The target is the acid stress chaperone HdeA from Alphaproteobacteria.

Target sequence: MPMRNSLFVLLSLVMAAGAASAEEASVDLAGIGGRTCAYWLSSRDHRQEGTVWIYGFWSGLNYVAVSSQQDQSKANDATMIAAVEAACKGKPSRILATAAWSAYIDSSGK

Starting minibinder sequence: SERLRRIAFEGFRDALQLQFEQAKRKLKKSGKLDEEFEDELDFIEEAMDELFDSNPGDEEQIEKAIRMFRFFFQLLLRLAQ

In silico complex, binder last:
Amino acid sequence: MPMRNSLFVLLSLVMAAGAASAEEASVDLAGIGGRTCAYWLSSRDHRQEGTVWIYGFWSGLNYVAVSSQQDQSKANDATMIAAVEAACKGKPSRILATAAWSAYIDSSGK
Amino acid sequence: SERLRRIAFEGFRDALQLQFEQAKRKLKKSGKLDEEFEDELDFIEEAMDELFDSNPGDEEQIEKAIRMFRFFFQLLLRLAQ
Repeated sequence: MPMRNSLFVLLSLVMAAGAASAEEASVDLAGIGGRTCAYWLSSRDHRQEGTVWIYGFWSGLNYVAVSSQQDQSKANDATMIAAVEAACKGKPSRILATAAWSAYIDSSGK
Repeated sequence: SERLRRIAFEGFRDALQLQFEQAKRKLKKSGKLDEEFEDELDFIEEAMDELFDSNPGDEEQIEKAIRMFRFFFQLLLRLAQ
């Protein structure tokens, strides 16, 4: 009986669908995604690590978009990195994850 | 290399986790997330984190984590609609 009651409670909840929006990056991220944009751009090694992290990050965002029937980014690899780099250069103190997320949303409307 | 592959998996995990946390926050702000439901979502999030923190070279564990995330994220989206 408790499982059935919980199901009815879940089904009775009606939630407004929210548009996807960039969230301020959490400082809880332990890896390079939690470091600043300036850190990512500060050296060849950091650029390599952050670029690989961005590939994984946008792949995860695309996976969620497909699963939620939302728009995906259709940017190719070069366009993706250029977009995140541009976002980072505009605010170098910003957390990399925030910049990458914001750039993704900007690119996914197409 | 194994190091770069691990970093790519971390990026993927971070995206899923941030999206899951954003969905939880929206439900909470709308008043549609009671304490019991929030505890269930927190347990699921911790289980997903543990699966993603296992050896990245173990594709079976990664696949389990992705399937678990897909199921619960779809549930959250239905509740948010």

All structures here are computer models, and every effect on binding is predicted from them rather than measured.

## Mutant 1

Changing binder arginine 25 to lysine in helix 1 and leucine 79 to alanine in helix 3 is predicted to be harmless, with no clear gain. The pose shifts, Lys25 only grazes target Glu23 where arginine made a salt bridge, and Ala79 loses the packing on target Leu10. Both contacts appear dispensable. The starting design remains the parent sequence.

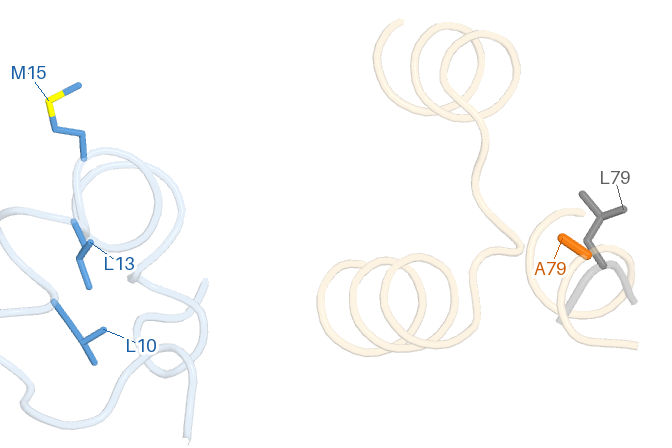
Leucine 79 to alanine near target Leu10, Leu13 and Met15, with the old side chain gray, the new one orange and target residues blue. These views use one predicted model apiece and draw its polar contacts as dashes; the description keeps to bonds found in a majority of the models.

## Mutant 2

With alanine 15 to valine and glutamine 22 to leucine, both in helix 1, the mutant ranks far lower and is dropped. No reliable pose emerges. Ala15 sat against target Phe57, Gly60 and Leu61, where a branched side chain may not fit. Leucine also cannot make the hydrogen bond from Gln22 to the backbone of target Ser21, so either replacement could be responsible.

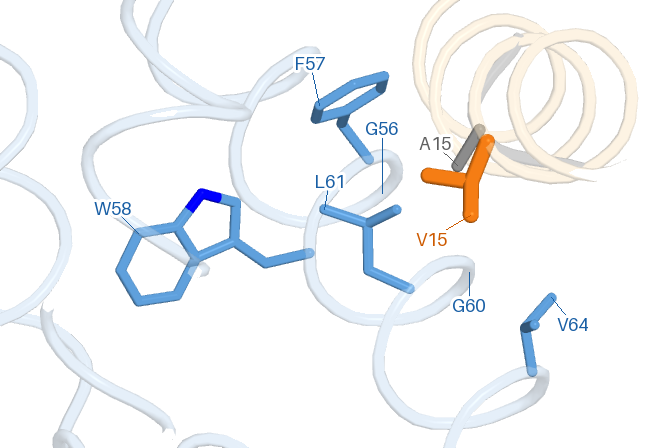
Alanine 15 to valine, overlaid on the parent's pose, near target Phe57, Gly60 and Leu61.

## Mutant 3

Replacing phenylalanine 12 with serine and glutamine 19 with methionine, in helix 1, weakens the modelled interaction, so the parent stays. In a shifted pose, Ser12 hydrogen-bonds to the backbone of target Gly56 but loses the ring's packing on Ser59, Gly60 and Tyr63. Met19 keeps target Leu61 and Val64 and adds Trp101, which makes the missing ring the likelier cause.

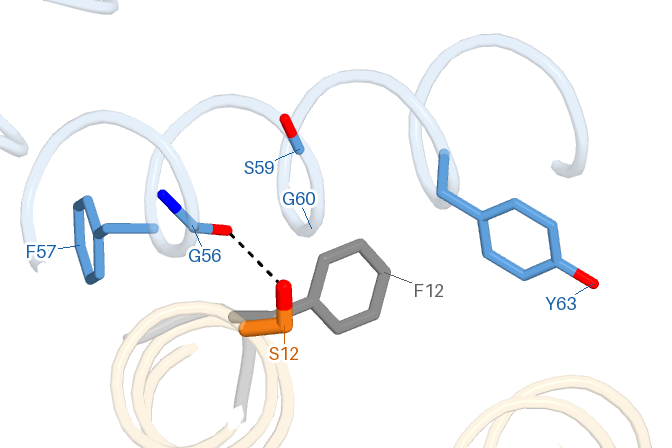
Phenylalanine 12 to serine beside target Gly56, Ser59, Gly60 and Tyr63.

## Mutant 4

Phenylalanine 12 to serine, now with phenylalanine 69 to tyrosine in helix 3, scores below the parent and is discarded. Ser12 again trades packing for a hydrogen bond, while Tyr69 leaves target Val64. As the pose moves, the binder also loses its Arg25 salt bridge and the Leu77 contact with target Ser68.

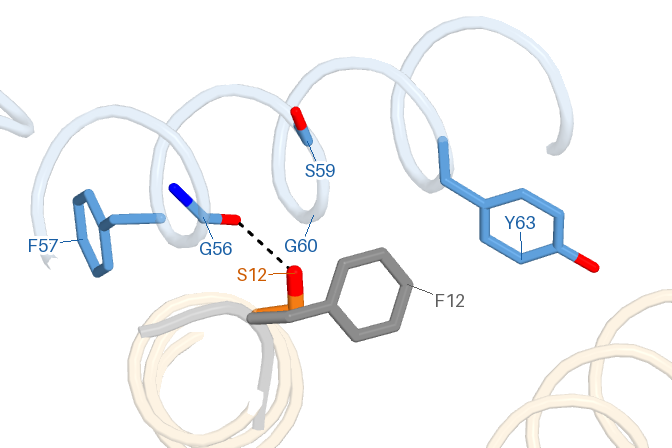
Phenylalanine 12 to serine, with target Gly56, Phe57, Ser59, Gly60 and Tyr63.

## Mutant 5

The pairing of phenylalanine 12 to leucine with alanine 80 to proline ranks lower and is not kept. Leu12 retains the backbone hydrogen bond to target Gly56 but not the packing, suggesting that hydrophobicity alone cannot substitute for a broad ring. Position 80, at the end of helix 3, hardly met the target, though proline could disturb that turn. The binder's Arg25 salt bridge also disappears.

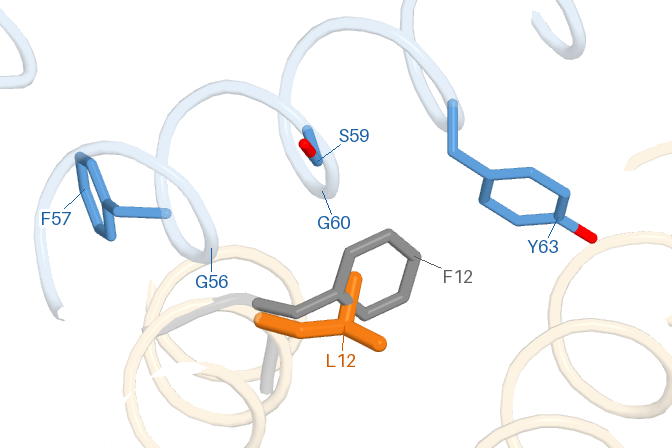
Phenylalanine 12 to leucine near target Gly56, Ser59, Gly60 and Tyr63.

## Mutant 6

Alanine 8 to valine and alanine 15 to phenylalanine, in helix 1, are together predicted to be very harmful, leaving the parent unchanged. The model finds no trustworthy pose. Ala8 only brushed target Val52 and Gly56, whereas Ala15 lay close against the target helix at Gly60. Both enlargements at position 15 coincide with a lost pose, which suggests crowding, although neither is tested alone.

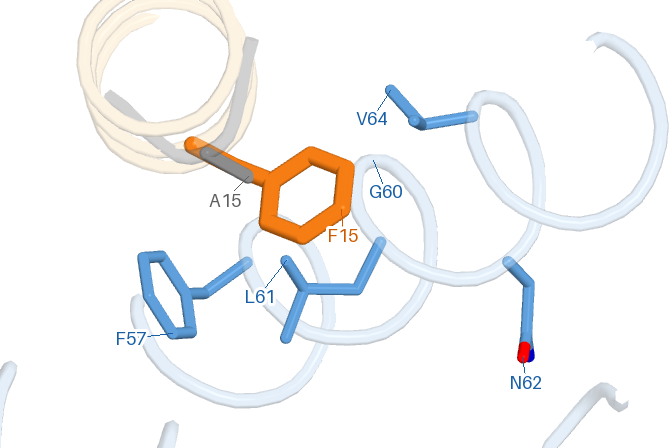
Alanine 15 to phenylalanine, overlaid on the parent's pose, near target Phe57, Gly60, Leu61 and Val64.

## Mutant 7

With leucine 18 to phenylalanine in helix 1 and glutamine 74 to asparagine in helix 3, the modelled interaction gets stronger. This mutant becomes the parent sequence. Phe18 keeps target Phe57 and Trp101 and adds Ala25, so a larger ring plausibly fills this aromatic patch better. Asn74 only skims target Ser67 and Ser68. The shifted pose brings binder Gln19 onto target Trp101, while the Arg25 salt bridge and packing by Arg70 and Leu77 are lost.

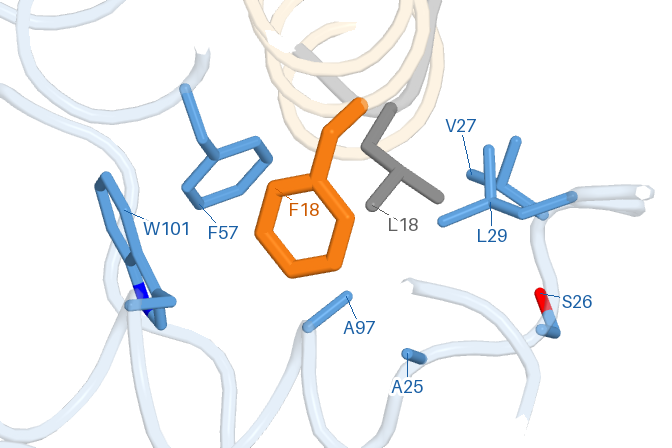
Leucine 18 to phenylalanine among target Ala25, Phe57, Ala97 and Trp101.

## Mutant 8

Leucine 4 to glutamate in helix 1, combined with phenylalanine 69 to tyrosine, is predicted to diminish binding and is set aside. Glu4 holds target Val52 but loses Gln48, and its charge may be unwelcome near target Glu49. Tyr69 again leaves target Val64. In the altered pose, binder Arg70 regains target Tyr63, but Leu16 loses its packing and Gln19 loses target Trp101.

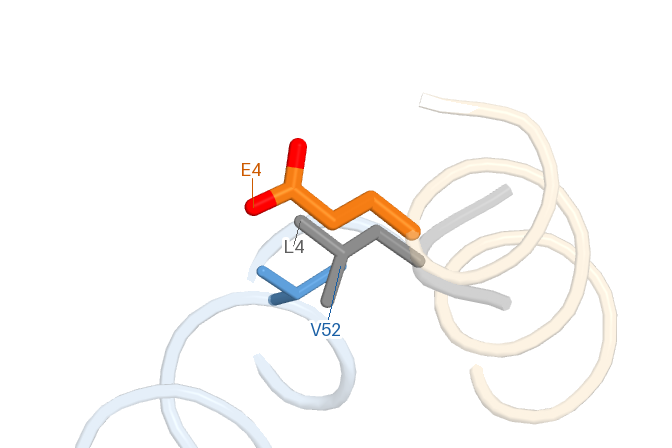
Leucine 4 to glutamate beside target Val52, with the old binder overlaid on the new pose.

## Mutant 9

A mutant carrying lysine 26 to isoleucine in helix 1 and phenylalanine 73 to asparagine in helix 3 ranks lower, so the parent stands. Ile26 gains target Leu13 and Val14, while Asn73 exchanges packing on target Val64 for a hydrogen bond to Ser68. The pose shifts, with binder Leu77 reaching target Leu7 but Leu16 and Gln19 losing contacts. The new contacts apparently cannot offset reduced packing around target Val64.

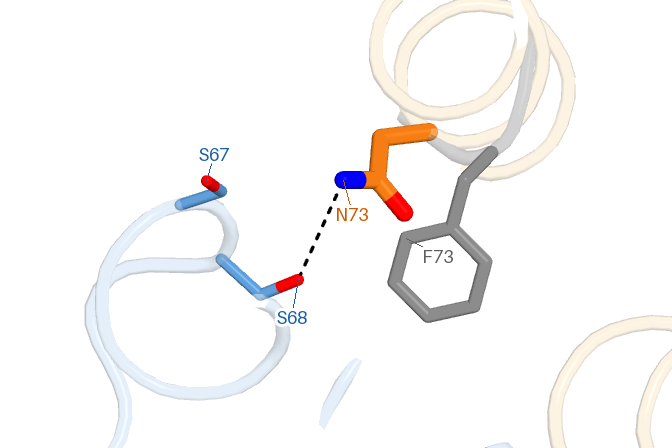
Phenylalanine 73 to asparagine near target Ser67 and Ser68, with the old binder overlaid on the new pose.

## Mutant 10

Phenylalanine 52 to tyrosine in helix 2 and phenylalanine 73 to tyrosine in helix 3 are jointly predicted to be helpful, and both pass into the parent sequence. Tyr73 preserves the ring on target Val64, and Tyr52 just reaches target Leu29. The pose shifts, costing binder Leu16 its packing and Gln19 its contact with target Leu61. These contacts do not explain the gain.

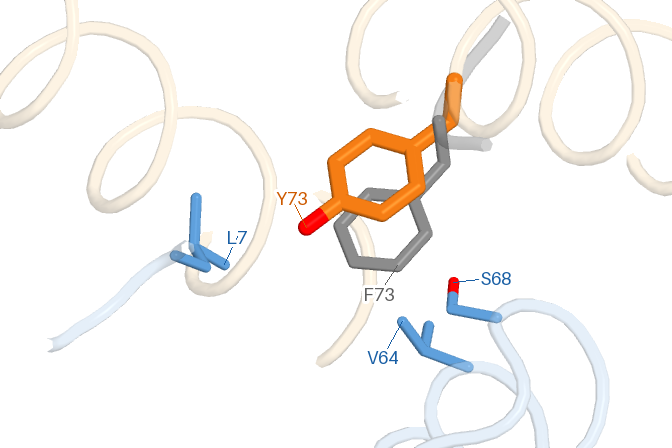
Phenylalanine 73 to tyrosine near target Leu7, Val64 and Ser68, with the old binder overlaid on the new pose.

## Mutant 11

Alanine 8 to tryptophan in helix 1, with glutamine 61 to lysine in helix 3, scores above the parent and takes its place. Where alanine scarcely reached the target, Trp8 lies against Tyr55, Gly56 and Ser59 in an adjusted pose. Glycine's lack of a side chain probably leaves room for the flat indole. Position 61 has no lasting target contact before or after, making Trp8 the likelier contributor.

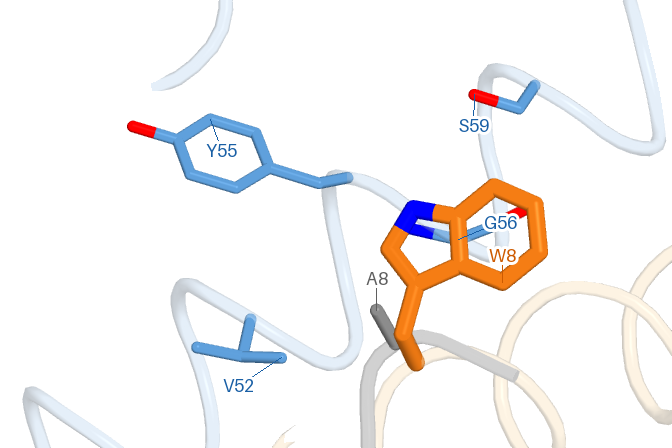
Alanine 8 to tryptophan against target Val52, Tyr55, Gly56 and Ser59.

## Mutant 12

The modelled interaction gets much weaker with phenylalanine 12 to arginine and arginine 25 to aspartate, both in helix 1, and neither is retained. No dependable pose remains. Arg12 would put a charge where the ring covered target Gly60 and Tyr63. Arg25 was only grazing target Glu23, but aspartate could repel that residue.

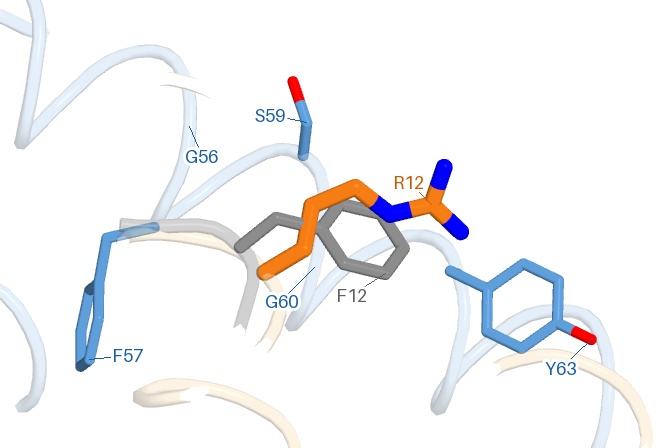
Phenylalanine 12 to arginine, overlaid on the parent's pose, near target Gly56, Ser59, Gly60 and Tyr63.

## Mutant 13

Leucine 4 to tryptophan and glutamine 19 to isoleucine, in helix 1, rank far below the parent and are dropped. Trp4 adds target Glu49 to the existing contacts with Gln48 and Val52. Ile19 keeps target Val64 but swaps Trp101 for Leu61. The added bulk or branching may unseat the helix, since the pose moves, but the contacts do not account for so large a fall.

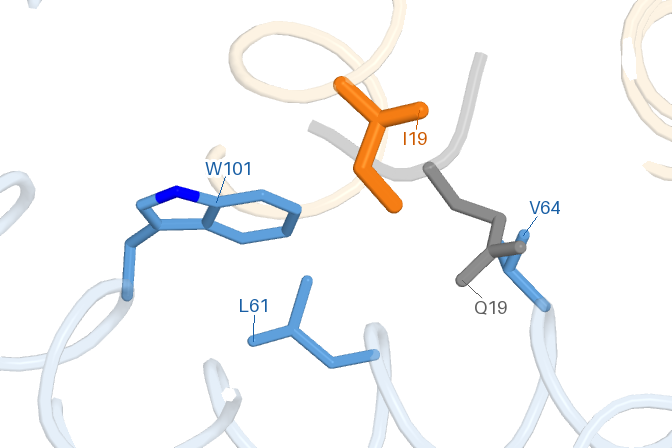
Glutamine 19 to isoleucine among target Leu61, Val64 and Trp101.

## Mutant 14

Isoleucine 7 to leucine and glutamate 10 to tryptophan, also in helix 1, leave predicted binding about level, and the parent is retained. Leu7 keeps target Glu49 and Val52 but loses Trp53, which Trp10 only brushes, as glutamate did. A large ring seems to offer little if it cannot pack. With the pose shift, binder Leu4 loses target Gln48, and Asn74 loses a hydrogen bond it makes to target Ser68 in the parent.

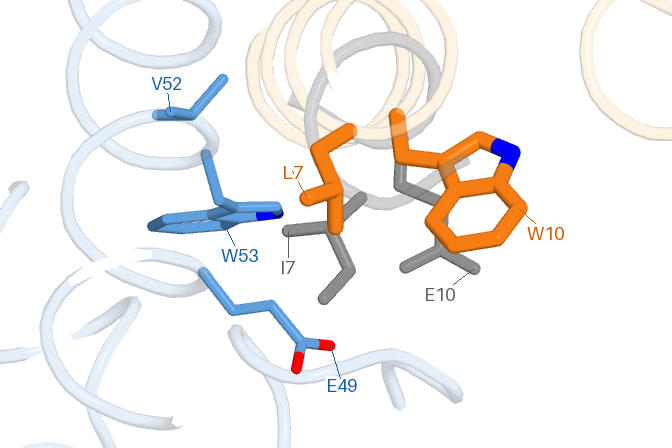
Isoleucine 7 to leucine and glutamate 10 to tryptophan near target Glu49, Val52 and Trp53.

## Mutant 15

Returning phenylalanine 18 to leucine, together with phenylalanine 69 to tyrosine, is predicted to diminish binding sharply, so the parent holds. Leu18 keeps target Phe57 and Trp101 but exchanges Ala97 for Val27, and binder Gln19 regains target Leu61 as the pose moves. Position 69 makes only glancing contact either way. The result fits a preference for a ring at 18, but every mutant containing Tyr69 ranks lower, so it may share the blame.

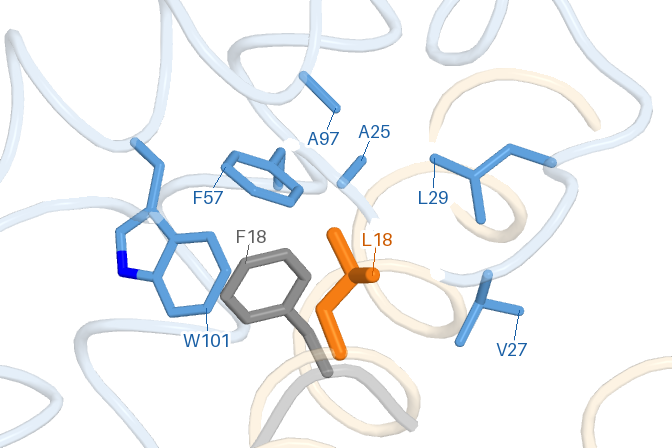
Phenylalanine 18 to leucine near target Val27, Phe57, Ala97 and Trp101, with the old binder overlaid on the new pose.

## Mutant 16

Isoleucine 66 to leucine and arginine 70 to glutamate, in helix 3, score about even with the parent and are not adopted. Leu66 still packs on target Tyr63 and adds a hydrogen bond to it through the backbone. Glu70 hydrogen-bonds to that tyrosine instead of packing on it, and keeps target Ser67. The shifted pose loses the bond from binder Asn74 to target Ser68. This edge appears tolerant, even of a charge reversal.

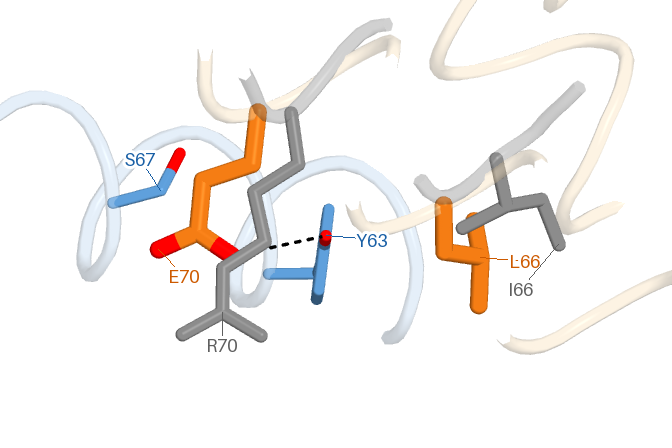
Arginine 70 to glutamate and isoleucine 66 to leucine beside target Tyr63 and Ser67.

## The resulting design

Mutant 11 is the best overall and ranks far above the start, with a confidently modelled interface. It carries Trp8, Phe18, Tyr52, Lys61, Tyr73 and Asn74.

Final sequence: SERLRRIWFEGFRDALQFQFEQAKRKLKKSGKLDEEFEDELDFIEEAMDELYDSNPGDEEKIEKAIRMFRFFYNLLLRLAQ

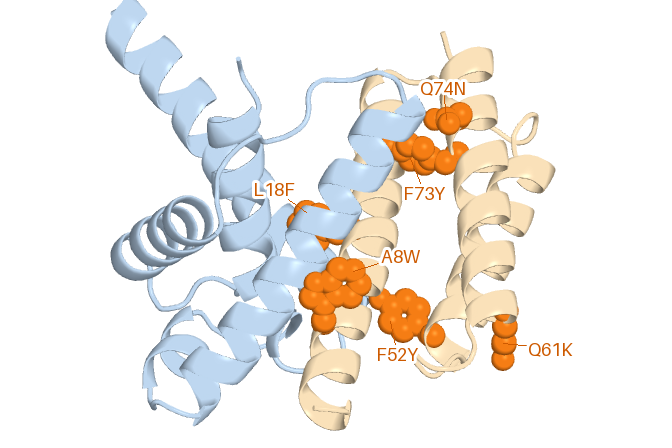
The final complex, with the target pale blue, the binder pale orange and side chains that differ from the start as orange spheres.

## What the target wants

The predictions favor a binder whose helix 1 lays aromatic rings along the target: Trp8 on Tyr55, Gly56 and Ser59, Phe12 on Ser59, Gly60 and Tyr63, and Phe18 on Phe57, Ala97 and Trp101. Between them, binder position 15 appears to need a residue as small as alanine. Because replacements come in pairs, these individual preferences are inferences.

Around that core, the favored design keeps aliphatic residues at 4 and 7 against target Val52, and Gln19 against target Val64 and Trp101. Binder Arg3 forms a salt bridge with target Glu49, and Asp14 hydrogen-bonds to target Trp53, though neither is varied. From helix 3, a ring at 73 covers target Val64, and Asn74 hydrogen-bonds to target Ser67 and Ser68. Binder positions 10, 66, 70 and 79 look more permissive.

The predictions argue against enlarging position 15, removing the ring at 12, 18 or 73, and trading core packing for a hydrogen bond. Glutamate or tryptophan at 4, methionine or isoleucine at 19, and tyrosine at 69 also call for caution, as each appears only in lower-ranking mutants.